Side-chain replacements in a minibinder against an anti-sigma factor antagonist

The target is an anti-sigma factor antagonist from Cyanobacteriota.

Target sequence: MDLGVHVIEPSGILDGTQTAAFRQQVDVALEKDAKVLLIDLKDITFVDSSGLGVLVACLKNARTAGCKMYVCSINDQIRMLFELTSMDRVFEIFEDRAAFEAAVLK

Starting binder sequence: PSEKLYKQFIEIAKKHGGGDDLLVDLVKKYFTEEMSGEEQLVKMLDIVLKNVTDPERIRKAMLDVGTAFLNQ

The predicted pose of the binder on its target:
Amino acid sequence: MDLGVHVIEPSGILDGTQTAAFRQQVDVALEKDAKVLLIDLKDITFVDSSGLGVLVACLKNARTAGCKMYVCSINDQIRMLFELTSMDRVFEIFEDRAAFEAAVLK
Amino acid sequence: PSEKLYKQFIEIAKKHGGGDDLLVDLVKKYFTEEMSGEEQLVKMLDIVLKNVTDPERIRKAMLDVGTAFLNQ
Repeated sequence: MDLGVHVIEPSGILDGTQTAAFRQQVDVALEKDAKVLLIDLKDITFVDSSGLGVLVACLKNARTAGCKMYVCSINDQIRMLFELTSMDRVFEIFEDRAAFEAAVLK
Repeated sequence: PSEKLYKQFIEIAKKHGGGDDLLVDLVKKYFTEEMSGEEQLVKMLDIVLKNVTDPERIRKAMLDVGTAFLNQ
């Protein structure tokens, strides 16, 4: 496991029932002093307002901890959610994990 | 922070078919209240996602809300 880079791959639906578990995974990575955190959404099919809220809250927590948080592999529903809320301008998003690795981990 | 006022604004927006000018006003007014936590951000995101018909009308207001939350 790369000590400076952590990857979180949630699955299913990111909604109010899953926010606590997702936040805990992020908190664990930050407690381990992660400097780069990738949220790979390839296995997420749907995000609602609670899921988006926890993503933004985790982005805030990562920034506070000095960790750069990135997102990749969003589907069309998630992309529309980001665009409707202007979060596409807030998050740094890569097409997939390979694109992230090429740009960030060289 | 008044949940009753927030719910009143939701009801007004729903009665007007989610009119985006009313959503911009709601976002701006709620933005000037204390944005202290994730719960309030989620409520605002939920209102916008359920009611917006022309996202370009509210895009700046939503960016300001998100940026303010991140800078707390």

All structures and binding outcomes here are computed predictions, not experimental measurements.

The first variant makes the replacement Leu41Ala in the starting design, where Leu41 of binder helix 3 rests against the target's Val56. Predicted binding is much weaker, and the binder has no reliable placement on the target. Alanine is probably too short to maintain this hydrophobic contact.

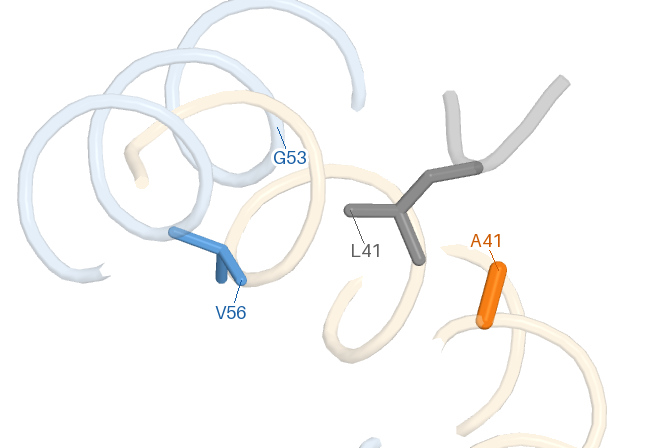
Leu41Ala laid onto the earlier design's pose near target Gly53 and Val56, with the old side chain gray, the new one orange and target residues blue. Throughout, dashed lines are the polar contacts of just the one model drawn; the discussion ignores those that don't recur across predictions.

Phe69Tyr, also made in the starting design, adds a hydroxyl to a helix 4 ring that lies against target Val56, Ala57 and Lys60. The variant comes out behind in the prediction. Its binding geometry is uncertain, but a polar hydroxyl may be poorly accommodated on this largely nonpolar patch.

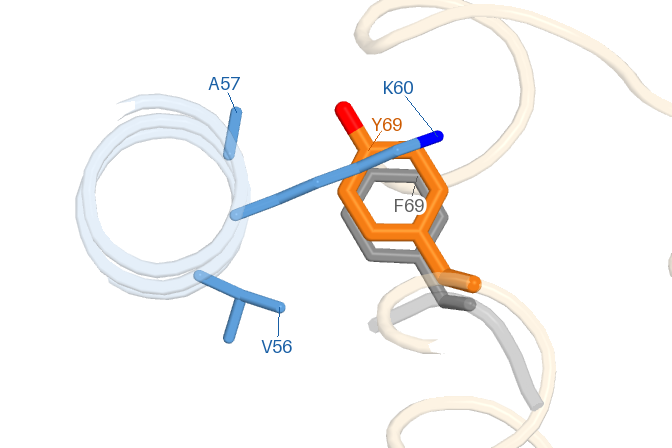
Phe69Tyr with target Val56, Ala57 and Lys60.

Glu33Pro changes a binder loop residue that makes no consistent contact with the target. It is expected to enhance affinity greatly, and this variant becomes the current lead. Pro33 also stays off the interface. Elsewhere, binder Leu41 gains contact with target Gly53 and binder Ile58 with Leu84, while binder Leu45 loses Thr85 and binder Leu49 loses Ser49 and Leu81. These shifts do not clearly explain the gain. Proline restricts the backbone, so it may steady the loop leading into helix 3.

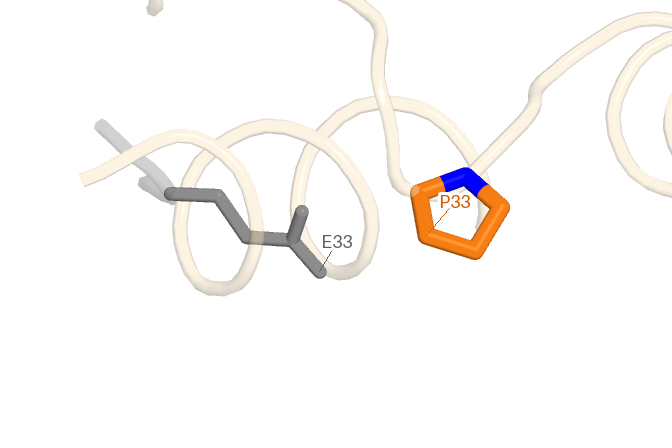
Glu33Pro, with the old binder laid onto the new pose and no target residue close enough to draw.

With Pro33 carried forward, Phe69Met puts a flexible chain in place of the ring covering target Val56, Ala57 and Lys60. It scores far below the current lead. Methionine keeps Val56 and Ala57 but misses Lys60, and binder Leu70 loses Val56. The broad, rigid ring may both cover the patch and support its neighbor.

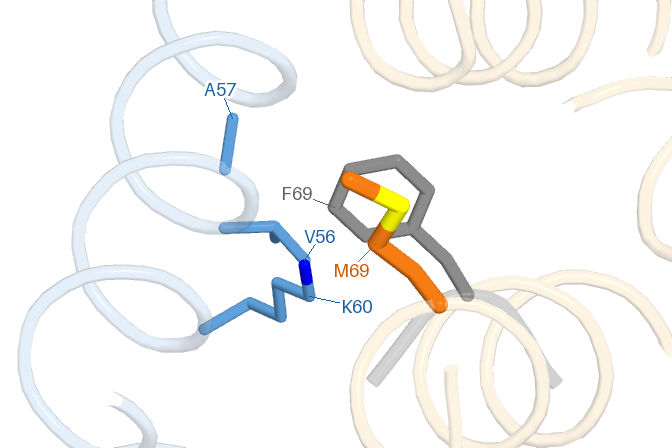
Phe69Met with target Val56, Ala57 and Lys60.

Arg59Asp reverses a charge in helix 4. The arginine hydrogen-bonds to the backbone of target Glu83, makes a backbone hydrogen bond to Ser86, touches Leu84 and forms a salt bridge with Asp88, while lying near the like-charged Arg89. The variant is expected to be a much weaker binder. Aspartate hydrogen-bonds to Ser86 and pairs with Arg89, but loses the other interactions. Likely costs are the missing Glu83 bond and a negative charge near Glu83 and Asp88.

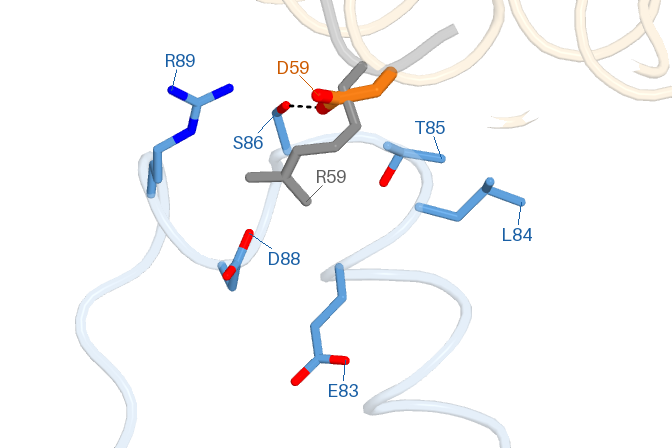
Arg59Asp with target Glu83, Leu84, Ser86, Asp88 and Arg89.

Leu70Gln makes a helix 4 side chain polar where it meets target Val56, Leu59 and Lys60. This is expected to reduce affinity sharply. Glutamine still touches Leu59 and Lys60, and adds a hydrogen bond to the Val56 backbone and a backbone hydrogen bond to Arg63. These apparently cannot repay the loss of leucine's hydrophobic packing.

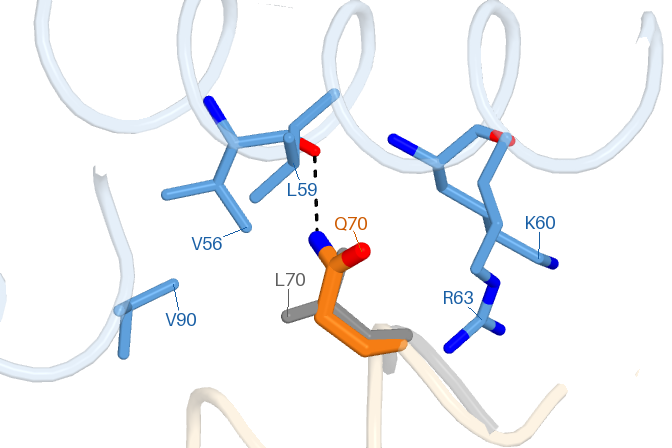
Leu70Gln with target Val56, Leu59, Lys60 and Arg63.

Phe69Leu keeps a hydrophobic side chain facing target Val56, Ala57 and Lys60, but removes the ring. It comes out far behind in the prediction. Leucine reaches only Val56. New contacts from binder Glu38 to target Val54 and binder Leu45 to Ser49 do not seem to offset the reduced coverage.

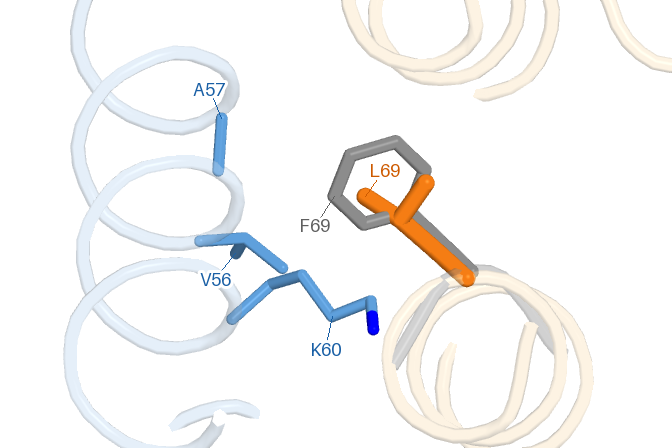
Phe69Leu with target Val56, Ala57 and Lys60.

In helix 3, Glu38Ile replaces a glutamate that forms a salt bridge with target Arg23 and touches Ala57. Predicted binding is far weaker. Isoleucine contacts both residues but cannot pair with the arginine's charge, which suggests that the salt bridge is the valuable part.

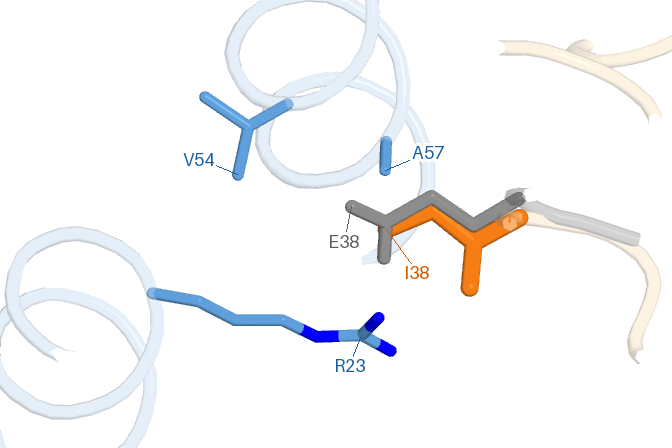
Glu38Ile with target Arg23, Val54 and Ala57.

Met62Phe enlarges a helix 4 residue that sits against target Thr85. The variant scores below the current lead. The ring keeps Thr85 and adds Leu52, and binder Arg59 settles against target Ser86. The added contacts do not explain the decline, though a rigid ring may fit less comfortably than methionine.

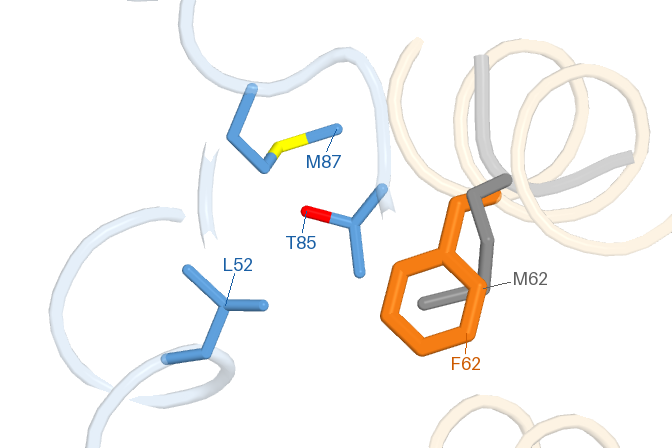
Met62Phe with target Leu52, Thr85 and Met87.

Phe69Ile puts a beta-branched side chain where the ring meets target Val56, Ala57 and Lys60. A large reduction in affinity is expected. Isoleucine retains only Val56, and binder Leu70 loses its own contact with that residue. Binder Glu38, Leu45 and Gln72 pick up target Val54, Ser49 and Lys60, respectively, but these appear to be poor substitutes for the ring.

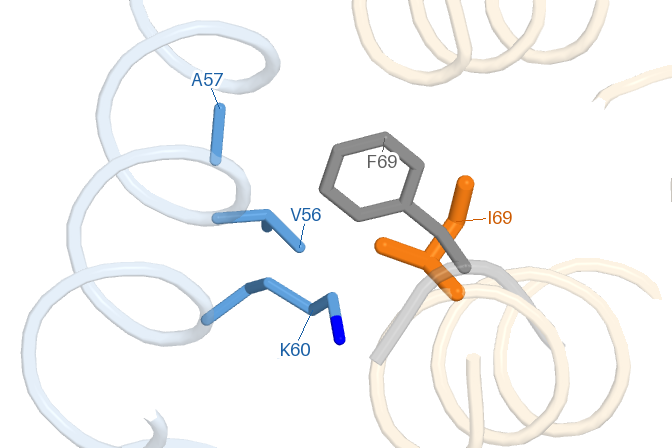
Phe69Ile with target Val56, Ala57 and Lys60.

Glu38Gly removes the side chain that pairs with target Arg23 and leans on Ala57. It falls far behind in the prediction. Glycine makes no lasting target contact, although binder Leu49 regains target Ser49. As with isoleucine, the lost salt bridge is the likely cause, and glycine may also loosen the helix.

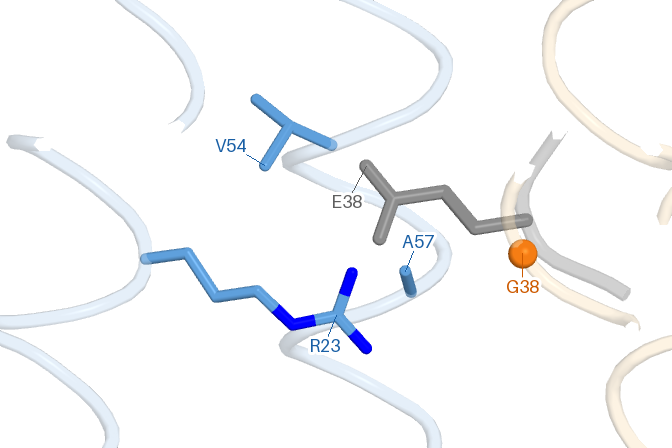
Glu38Gly with target Arg23, Val54 and Ala57.

Gly66Phe adds a large ring in helix 4, where glycine only grazes target Met87. Predicted binding is much stronger, and the variant becomes the current lead, keeping Pro33. Phe66 nestles against target Val56, Met87 and Val90, while binder Arg59 shifts its packing from target Leu84 to Ser86. The ring probably fills a vacant hydrophobic hollow, and replacing glycine may also stabilize the helix.

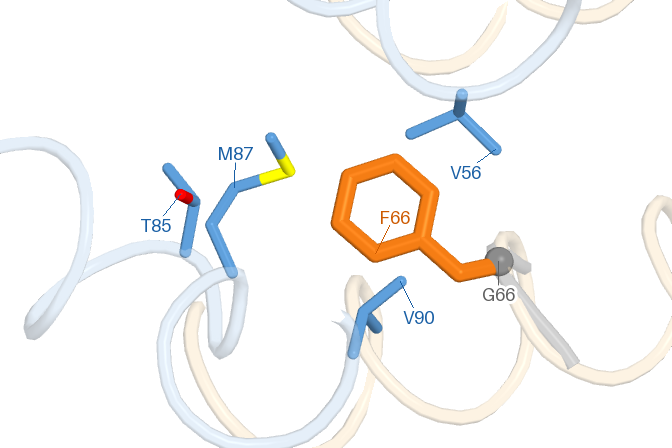
Gly66Phe with target Val56, Thr85, Met87 and Val90.

On that background, Leu45Ile moves the branch point of a helix 3 side chain that touches target Leu52. The variant is expected to be a stronger binder and takes over as the current lead. Ile45 contacts both Ser49 and Leu52, while binder Leu49 gains packing against target Thr85 and binder Arg59 against Arg89. Since side-chain size is unchanged, a better match of shape is the likely reason.

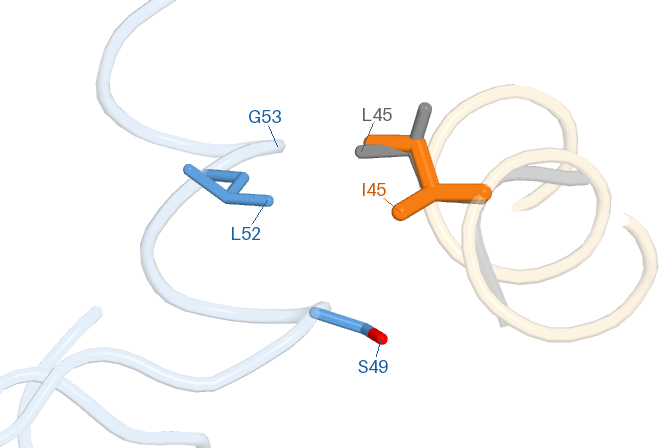
Leu45Ile with target Ser49, Leu52 and Gly53.

Arg59His replaces the arginine that now hydrogen-bonds to target Glu83 and Ser86, lies against Ser86 and Arg89, and pairs with Asp88. Predicted binding is about the same, so the current lead stays. Histidine keeps both hydrogen bonds and moves its packing to Leu84. Losing the salt bridge may be balanced by relief of repulsion from Arg89.

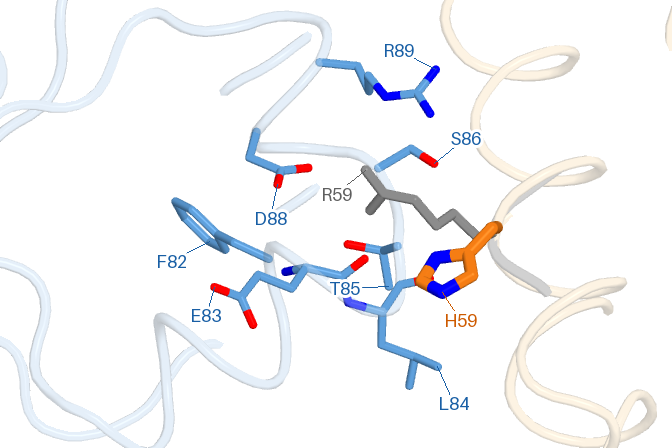
Arg59His with target Glu83, Leu84, Ser86, Asp88 and Arg89.

Phe69Asp exchanges the ring on target Val56, Ala57 and Lys60 for a short acidic side chain. It scores far below the current lead, and no dependable bound arrangement emerges. Despite the nearby lysine, a carboxylate probably suits this patch poorly, offering little nonpolar surface and being costly to remove from water.

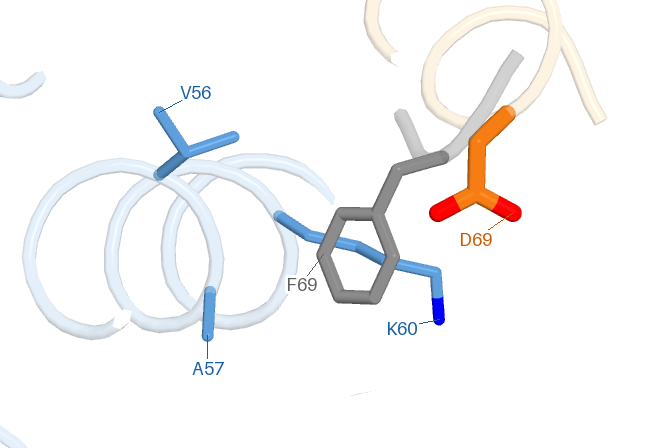
Phe69Asp laid onto the earlier design's pose, with target Val56, Ala57 and Lys60.

Arg59Gln puts a neutral amide in place of the arginine that engages target Glu83, Ser86, Asp88 and Arg89. It comes out roughly level in the prediction, and arginine is retained. Like histidine, glutamine keeps the Glu83 and Ser86 hydrogen bonds and touches Leu84. Taken with the aspartate result, this suggests that keeping those bonds and avoiding negative charge matter more than pairing with Asp88.

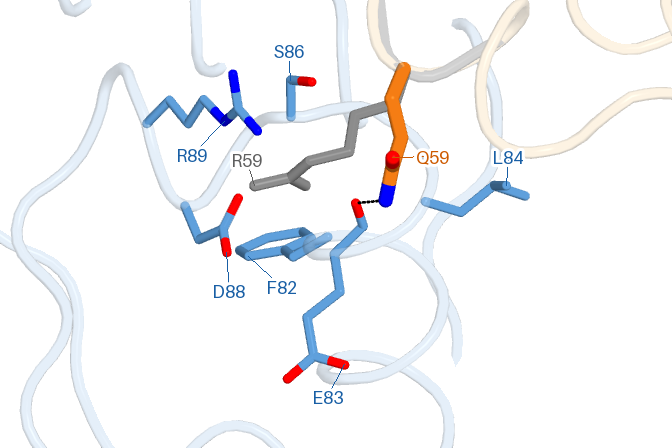
Arg59Gln with target Glu83, Leu84, Ser86, Asp88 and Arg89.

The best design of the series is Glu33Pro/Leu45Ile/Gly66Phe, which is expected to be a much stronger binder than the start and has a confidently modelled interface.

Final binder sequence: PSEKLYKQFIEIAKKHGGGDDLLVDLVKKYFTPEMSGEEQLVKMIDIVLKNVTDPERIRKAMLDVFTAFLNQ

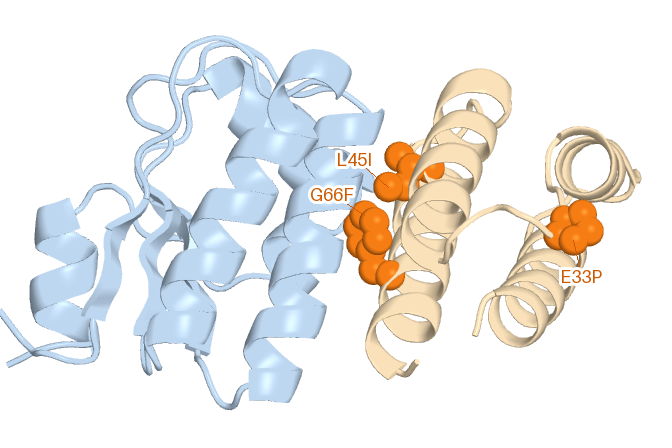
The whole final complex, with the target pale blue, the binder pale orange and side chains that differ from the start as orange spheres.

Against this target, the predictions favor a closely fitted hydrophobic face on binder helices 3 and 4. On helix 3, that means leucine at 41 against target Gly53 and Val56, and isoleucine at 45 against Ser49 and Leu52. On helix 4, it means methionine at 62 on target Thr85, phenylalanine at 66 against Val56, Met87 and Val90, and phenylalanine at 69 with leucine at 70 around Val56 and Lys60. Among polar positions, they favor glutamate at 38 to pair with target Arg23, and arginine, histidine or glutamine at 59 to reach the Glu83 backbone. Away from the interface, proline is preferred to glutamate at loop position 33. The predictions argue against shrinking Leu41, making Leu70 polar, removing the charge at 38, placing aspartate at 59 or phenylalanine at 62, and replacing Phe69 even with tyrosine or another large hydrophobic residue.